Researcher: The target is the flagellar protein FliJ from Tepidiphilus: MAENRFRLLKELVQREEDEAAERMGACSRRQREAQEKLALLERFRDEYEERLRQALRDDASPELILNHRRFLARLDDALILQREELARCAQRLEEAHRAWQAVRTRRRAFEVLEARADAEALAQAQRLAQKMLDEHASQKHLRRAREEGADER

The starting design is a 93-residue minibinder: MSDRARLFAALDAFGAGGAEAFFDEIKDVYKKLKDPDDKEAYAAKEIDKYLDENGGDLSPEDREIAILVMFKMLKSYVEKLEDDDDDDDDDDA

Structure prediction before any mutation:
């Protein structure tokens, strides 16, 4: 097949699309990891808070209760940071998804152009083939007329 | 129940006596690193060392939890210091 320049352009954009898909996959893994870390921290925080409640029920010393409350406050601050990280990962995934969609749209546009160019080339080849068949038939007819005339004589 | 007891004890001891001192020891190197992955790797290494010296025998799962908790606390501690410095007015006197 003759090379269609839109086929070459489509192939170049296909490579860009594959790279965008890989980046989107990496962003998806990072978001999943951030969600898993958040879930783990939230579970641990709940367990720690229950231990504080138990200490209060057991009349633990005020110093122990204060230390537990202080640690829990730090843990809550850490959870805020993890939730912010998850939100950033979600934003990055959304951006990667939009980038992939834009590249995919460009590839599909070159597919349409490729198909149009292929169809036009085929139609042109068919017109040339028909023209050559018409010329061959005309020449065959002319040669037969000459041969028949020569025999009369 | 008992698989968490050592974790809670290690983190209670950390919170009661040494958290800010430990964070102050490592914060300058942590802040100098620019790549977030390098920051996390450095912090994880230093926390791992701390747990070897102070944390007793933690299961691998509980050790991973301890490292995660302490890393996020370090990050929060450092960000609060940076926010206080950035929010500082021009009181240079």
């Amino acid at each position: 097949m003759a090379e269609n320049r839109f086929r070459l352009l489509k192939e170049l954009v296909q490579r860009e699309e594959d790279e965008a898909a890989e980046r989107m996959g990496a962003c998806s893994r990072r978001q999943r990891e951030a969600q898993e870390k958040l879930a783990l921290l939230e579970r641990f925080r709940d367990e720690y808070e229950e231990r504080l409640r138990q200490a209060l029920r057991d009349d633990a010393s005020p110093e122990l209760i204060l230390n537990h409350r202080r640690f829990l406050a730090r843990l809550d601050d850490a959870l805020i940071l993890q939730r912010e990280e998850l939100a950033r990962c979600a934003q990055r995934l959304e951006e990667a998804h939009r980038a992939w969609q834009a590249v995919r749209t460009r590839r599909r546009a070159f597919e349409v152009l490729e198909a149009r160019a292929d169809a036009e080339a085929l139609a042109q080849a068919q017109r040339l083939a028909q023209k050559m068949l018409d010329e061959h038939a005309s020449q065959k007819h002319l040669r037969r007329a000459r041969e028949e005339g020569a025999d009369e004589r | 129940m008992s698989d968490r007891a050592r974790l809670f004890a290690a983190l209670d001891a950390f919170g009661a006596g040494g958290a800010e001192a430990f964070f102050d020891e490592i914060k300058d190197v942590y802040k100098k690193l620019k790549d977030p992955d390098d920051k996390e790797a450095y912090a994880a290494k230093e926390i791992d060392k701390y747990l070897d010296e102070n944390g007793g025998d933690l299961s691998p799962e509980d050790r991973e939890i301890a490292i995660l908790v302490m890393f996020k606390m370090l990050k929060s501690y450092v960000e609060k210091l940076e926010d206080d410095d950035d929010d500082d007015d021009d009181d240079d006197a």

How does it sit?

Modeller: The structures are computed, not measured, and every verdict on binding is a prediction from a modelled interface. The binder lays its first and fourth helices against FliJ's helices. Its Leu7, Phe8, Leu11, Ile65, Leu68, Val69 and Met73 cover a hydrophobic patch around FliJ's Leu40, Leu41, Phe44, Phe71 and Leu75. At the rim, binder Arg4, Glu20, Glu40 and Lys80 form salt bridges with FliJ's Glu47, Arg74, Lys37 and Asp77, respectively.

Researcher: What happens with the swaps L11Y and L68T?

Modeller: The variant badly underperforms the starting design in silico. Binder Leu11 touches FliJ's Phe44 and Phe71, while tyrosine keeps only Phe44. Binder Leu68 spans FliJ's Lys37, Leu40 and Leu41, while the shorter, more polar threonine keeps only Leu40. Thinner hydrophobic coverage probably outweighs the contacts gained elsewhere.

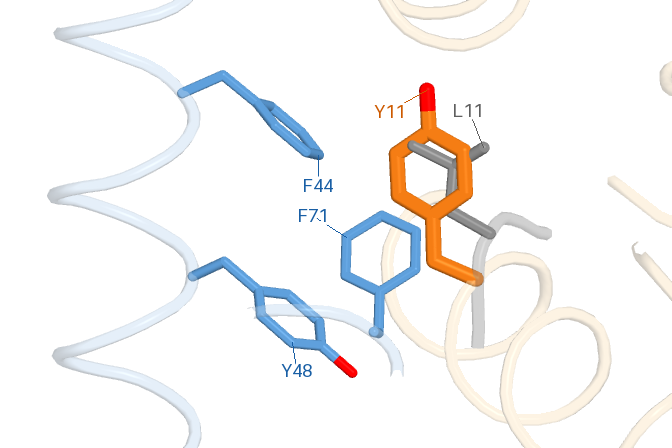
L11Y beside FliJ's Phe44, Tyr48 and Phe71, with the old side chain gray, the new one orange and target residues blue. Here and below, any dashes link polar atoms that lie close in one sampled model; some don't hold up in repeat predictions, and the text doesn't count them.

Researcher: And E40T with K72Y?

Modeller: Binding is far less likely, by the model. Threonine lacks the charge that pairs binder Glu40, in the third helix, with FliJ's Lys37. Tyrosine replaces a flexible fourth-helix lysine that rests on FliJ's Ala78 and hydrogen-bonds to Gln82. The variant cannot be placed reliably, so its contacts are unknown.

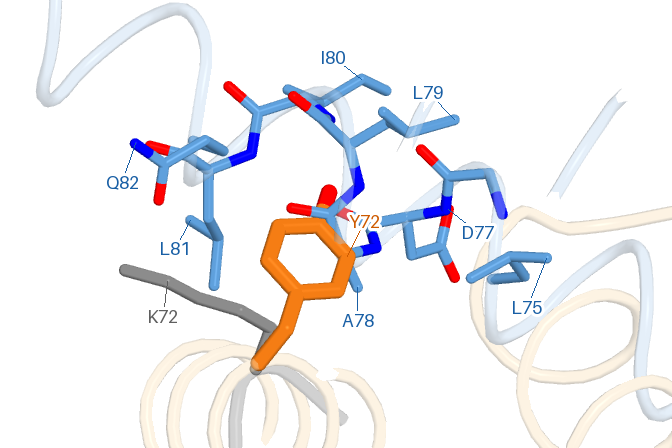
K72Y laid onto the earlier design's pose, beside FliJ's Leu75 through Gln82.

Researcher: How about V69L and K72F?

Modeller: They are predicted to destabilize the complex severely. Binder Val69 lies against FliJ's Phe44 and Leu75, a helical turn from Lys72. Adding bulk at both places may crowd the interface, but no dependable pose emerges to confirm that.

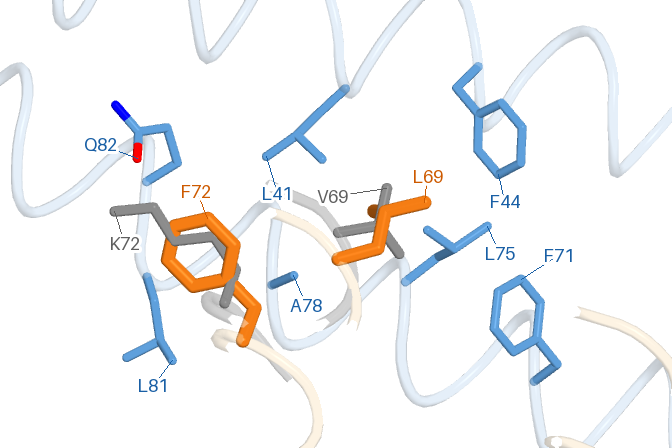
K72F and V69L near FliJ's Leu41, Phe44, Phe71, Leu75, Ala78 and Gln82.

Researcher: What do G15F and E79R do?

Modeller: Together they outperform the starting design in silico, and this variant becomes the parent sequence. Gly15, in the binder's first helix, only grazes FliJ, whereas phenylalanine reaches Phe71 and Arg74, offering a ring to both aromatic and arginine neighbours. Binder Arg79 keeps the glutamate's contact with FliJ's Leu81 and adds a salt bridge to Glu84. Binder Asp37 also pairs with FliJ's Arg30. Filling a gap and matching a charge could both help.

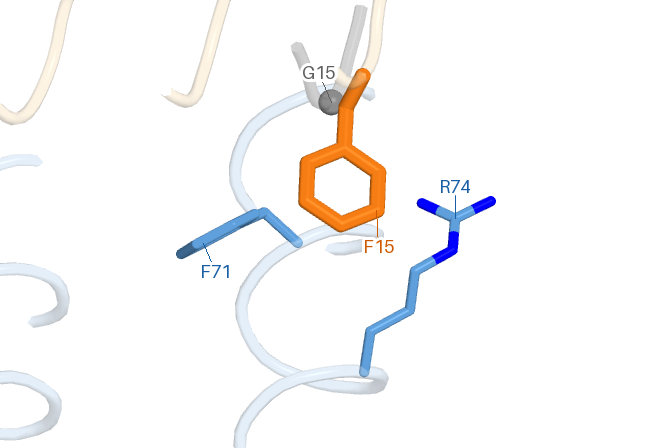
G15F beside FliJ's Phe71 and Arg74.

Researcher: On that parent sequence, what about A9D and D83R?

Modeller: Predicted stability is about the same, so neither is kept. Binder Ala9 has no lasting contact, and aspartate there gains a salt bridge to FliJ's Arg51. Binder position 83 stays off the target with either residue. Exposed charge pairs compete with water, which may be why this one brings no evident benefit.

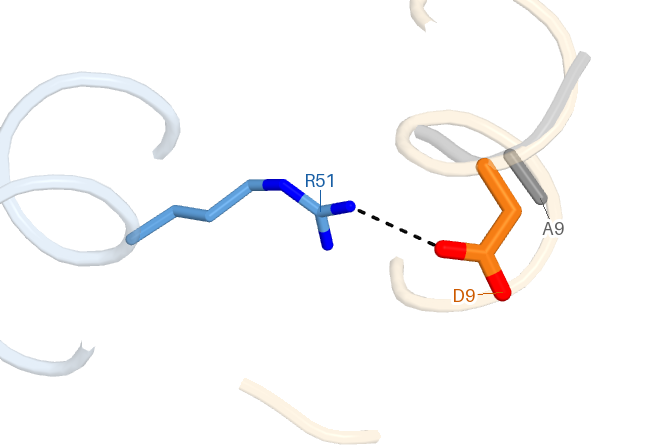
A9D beside FliJ's Arg51.

Researcher: What comes of L68M with K72Y?

Modeller: This pair falls far below the parent sequence in silico. Binder Met68 retains the leucine's contacts with FliJ's Lys37, Leu40 and Leu41. Binder Tyr72 still hydrogen-bonds to Gln82 but loses the lysine's contact with Ala78. So small a change hardly explains the drop, though an aromatic ring at 72 again accompanies a poor result.

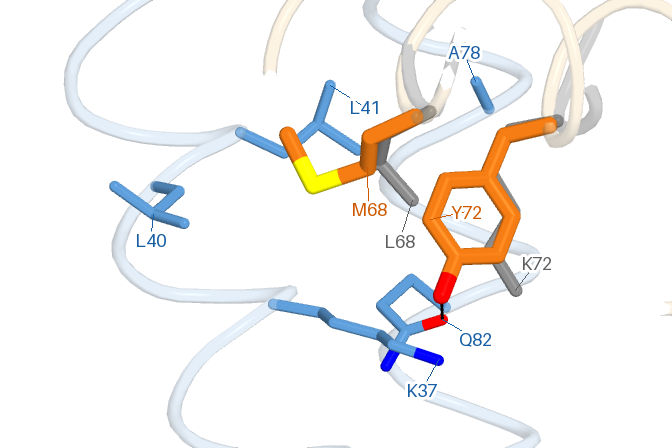
K72Y and L68M with FliJ's Lys37, Leu40, Leu41, Ala78 and Gln82.

Researcher: And E40K with L68I?

Modeller: The model makes this variant much less likely to bind. Binder Lys40 puts a positive charge beside FliJ's Lys37, where glutamate made a salt bridge, and binder Asp37 loses FliJ's Arg30. Binder Ile68 touches only Leu41, giving up FliJ's Lys37 and Leu40. Repulsion and lost packing are both plausible causes, despite a new bridge from binder Lys72 to FliJ's Glu85.

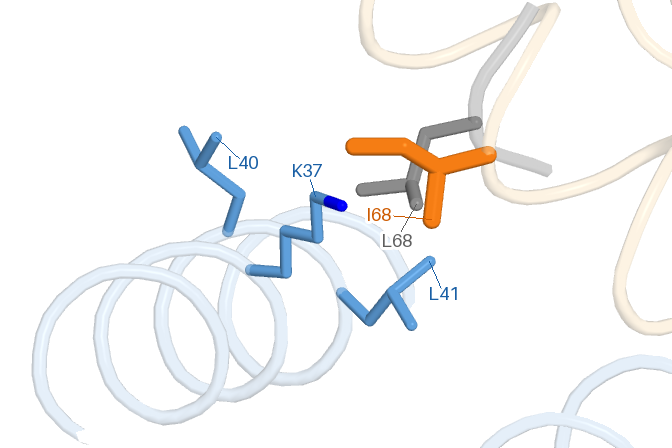
L68I facing FliJ's Lys37, Leu40 and Leu41.

Researcher: How do L7G and K72R fare?

Modeller: A large destabilization is predicted. Glycine removes the side chain that binder Leu7 sets against FliJ's Phe44, and it tends to loosen helices. Arginine keeps the charge of binder Lys72 but brings a broader tip toward FliJ's Ala78 and Gln82. The pose is too uncertain to show what either does.

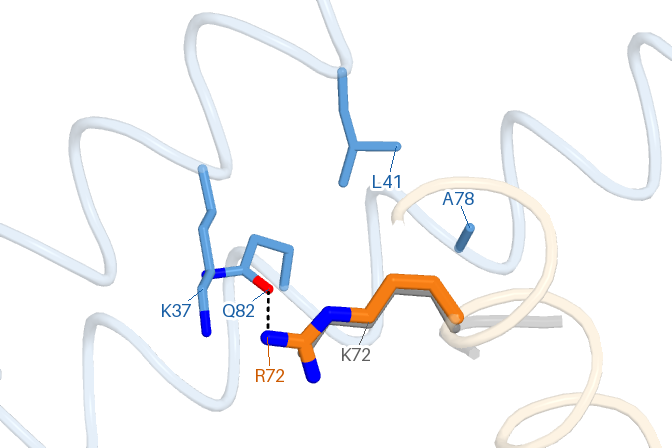
K72R near FliJ's Lys37, Leu41, Ala78 and Gln82.

Researcher: What about K72S and M73L?

Modeller: The variant is more likely to bind, by the model, and takes over as the parent sequence. Binder Ser72 gives up the lysine's contacts with FliJ's Ala78 and Gln82 and touches Leu41. Binder Leu73 keeps the methionine's Phe71 and Arg74 but loses Leu75. Binder Phe15 now reaches FliJ's Arg70 and binder Ser76 meets Ala78, although Ile65 and Val69 lose some packing. A smaller residue at 72 may let the helices settle together better, but the credit belongs to the pair.

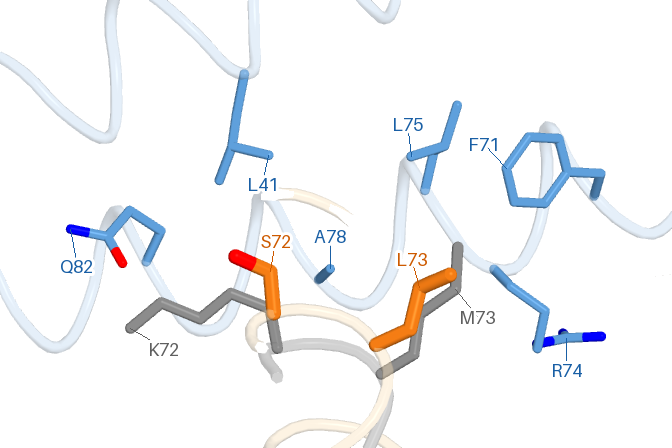
M73L and K72S among FliJ's Leu41, Phe71, Arg74, Leu75, Ala78 and Gln82.

Researcher: From there, what do L11M and K75R give?

Modeller: They perform on a par with the parent sequence in silico and are not adopted. Binder Met11 touches FliJ's Phe44 and Phe71 as leucine does, so a flexible hydrophobic chain seems an adequate substitute. Binder Lys75 only brushes FliJ's Leu81 and Gln82, and arginine gains a hydrogen bond to Gln82 with no apparent payoff.

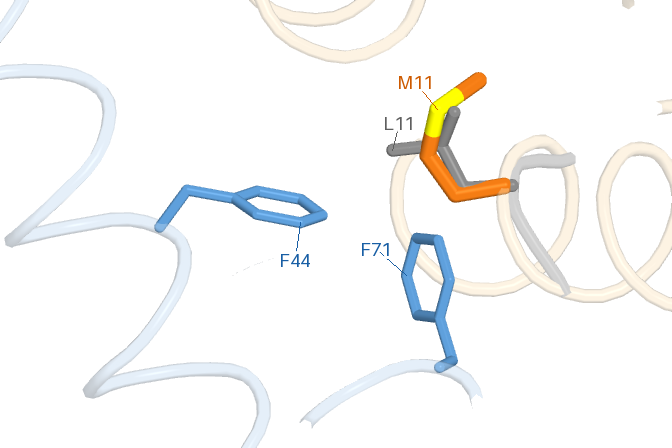
L11M against FliJ's Phe44 and Phe71.

Researcher: And L11E with E40M?

Modeller: These are predicted to destabilize the complex greatly. Binder Glu11 leaves FliJ's Phe44 and Phe71 and merely skims its His68, while binder Met40 loses the bridge to FliJ's Lys37. The pose shifts, and binder Phe8 comes away from Phe44, Glu47 and Arg51. Burying a charge among aromatic rings is costly, which could drive that movement.

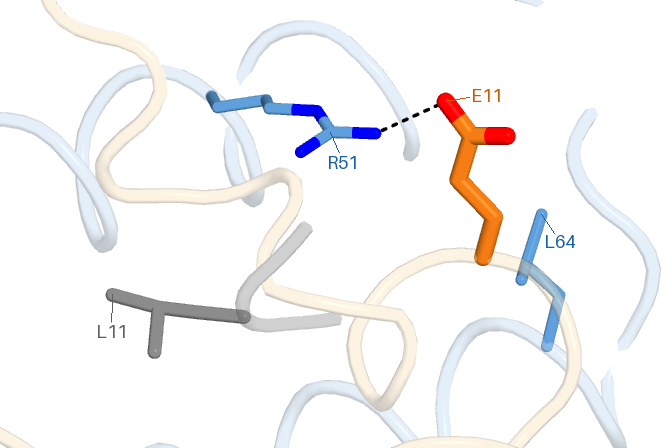
L11E with the old binder laid onto the new pose, near FliJ's Arg51 and Leu64.

Researcher: What does the round with L7Y and S72M show?

Modeller: It underperforms the parent sequence in silico. Binder Tyr7 still meets FliJ's Phe44, and binder Met72 still meets Leu41. Around them, binder Asp12 loses a salt bridge to Arg51, Phe15 loses Arg70 and Leu68 loses Leu41, though some other contacts form. The larger side chains may be nudging their neighbours out of place.

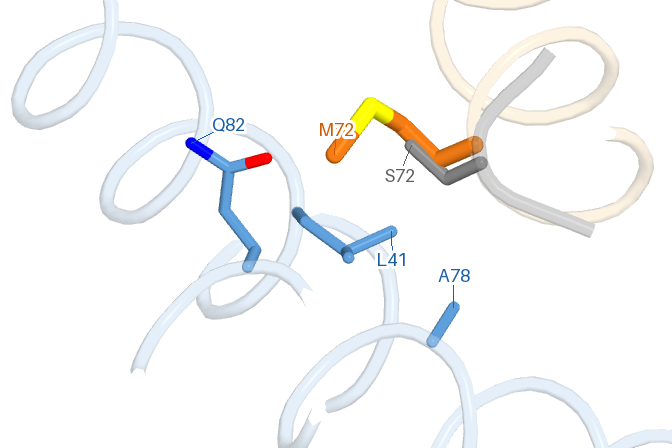
S72M near FliJ's Leu41, Ala78 and Gln82.

Researcher: How about A5E and F8L?

Modeller: Binding is about as likely as before, by the model, so the parent sequence stays. Binder Glu5 just reaches FliJ's Arg51, where alanine had no stable contact. Binder Leu8 keeps the phenylalanine's contacts with Phe44, Tyr48 and Arg51 but drops Glu47, against which binder Arg4 now packs. The ring at 8 appears dispensable.

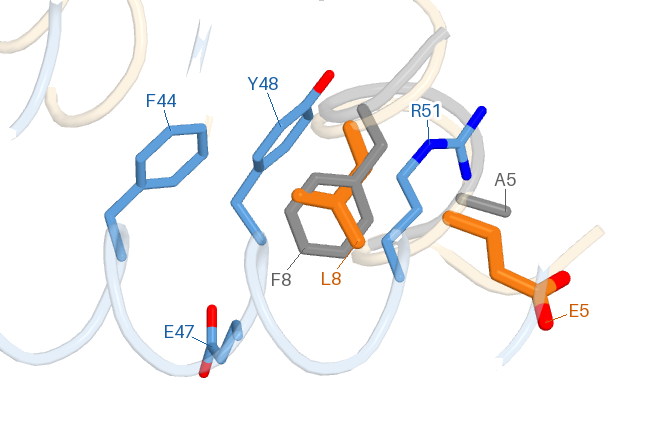
F8L and A5E with FliJ's Phe44, Glu47, Tyr48 and Arg51.

Researcher: And F8L paired with K80E?

Modeller: No real change in stability is predicted, and the pair is set aside. Binder Leu8 behaves as in the previous round. Binder Lys80 bridges to FliJ's Asp77 but also sits near the positive Arg74, and glutamate engages neither. Losing an attraction and a repulsion together may roughly cancel.

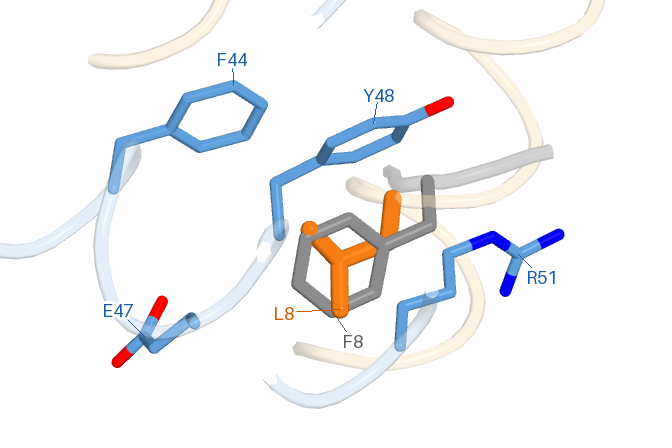
F8L facing FliJ's Phe44, Glu47, Tyr48 and Arg51.

Researcher: What happens with L68V and A93I?

Modeller: The result is level in silico, leaving the parent sequence in place. Binder Val68 keeps the leucine's contacts with FliJ's Lys37, Leu40 and Leu41, and binder Ile65 regains Leu40. Position 93, at the binder's tail, stays clear of the target. Since valine is tolerated, branching near the backbone cannot by itself explain the earlier threonine and isoleucine results.

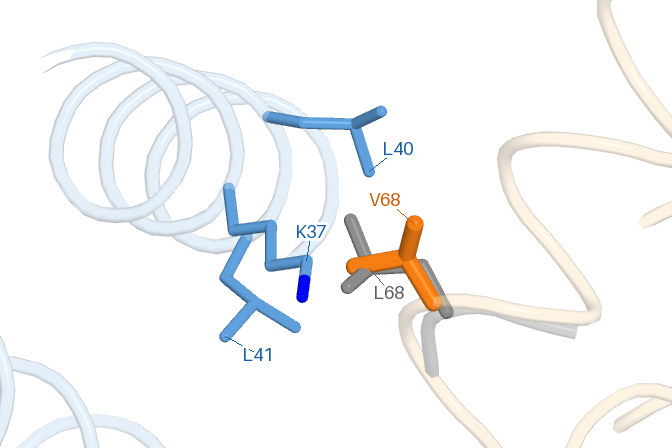
L68V against FliJ's Lys37, Leu40 and Leu41.

Researcher: What about F8L with K75R?

Modeller: By the model, binding is neither more nor less likely, and neither swap is carried forward. Binder Leu8 again holds FliJ's Phe44, Tyr48 and Arg51 without Glu47, and binder Arg75 turns a passing contact with Gln82 into a hydrogen bond. Both appear interchangeable with the residues they replace.

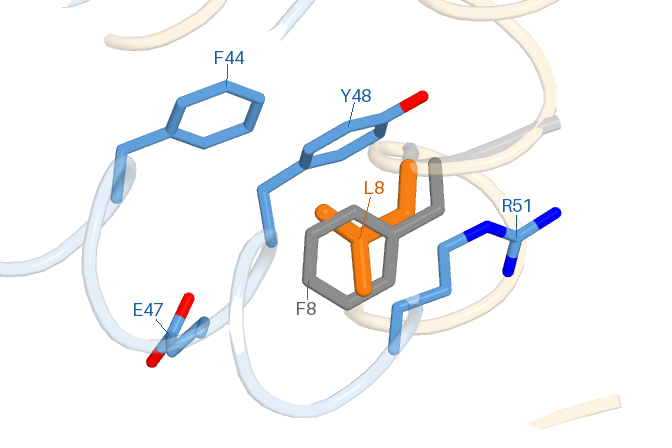
F8L beside FliJ's Phe44, Glu47, Tyr48 and Arg51.

Researcher: And S72V with K80N?

Modeller: They roughly match the parent sequence in silico and do not replace it. Binder Val72 keeps the serine's contact with FliJ's Leu41 and adds Ala78 and Gln82. Binder Asn80 gives up both the Asp77 bridge and the unfavourable approach to Arg74. Position 72 seems to accept a compact side chain, polar or not.

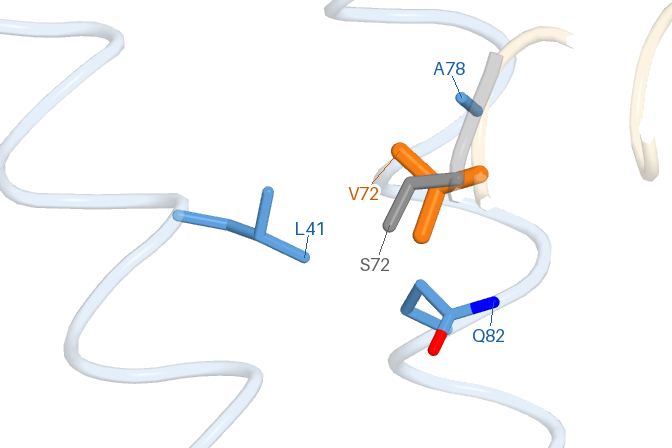
S72V among FliJ's Leu41, Ala78 and Gln82.

Researcher: Which design is best overall?

Modeller: The one carrying G15F, E79R, K72S and M73L, which outperforms the starting design in silico and has a confidently predicted interface. Its sequence is: MSDRARLFAALDAFFAGGAEAFFDEIKDVYKKLKDPDDKEAYAAKEIDKYLDENGGDLSPEDREIAILVMFSLLKSYVRKLEDDDDDDDDDDA

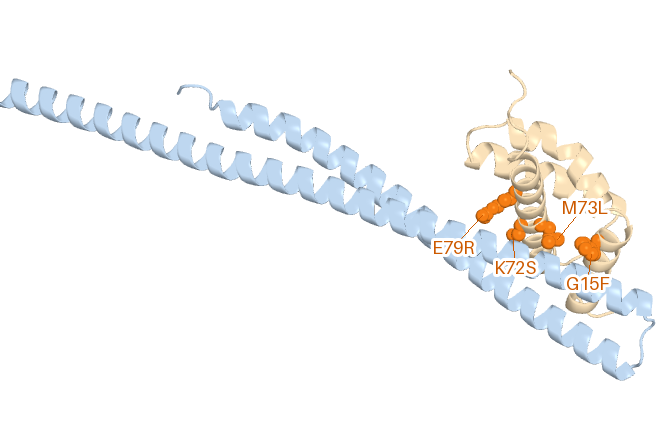
The whole final complex, with FliJ pale blue, the binder pale orange and side chains that differ from the start as orange spheres.

Researcher: So what does FliJ want from a binder?

Modeller: The predictions favor hydrophobic coverage of FliJ's Phe44, Phe71 and Leu41, carried by binder positions 7, 8, 11, 15, 65, 68, 69 and 73. That means leucine at 7 and 73, phenylalanine or leucine at 8, leucine or methionine at 11, phenylalanine at 15, isoleucine at 65, leucine or valine at 68, and valine at 69. Binder position 72 does best with something small, such as serine or valine.

At the rim, they favor binder Glu40 opposite FliJ's Lys37 and binder Arg79 opposite Glu84, while the added polar contacts from binder positions 9 and 75 bring no clear gain and Lys80 appears replaceable. They disfavor aromatic or other bulky replacements at binder position 72, glutamate or tyrosine at 11, glycine or tyrosine at 7, and losing the acid at 40. Every swap came with a partner, so these preferences are inferences from pairs.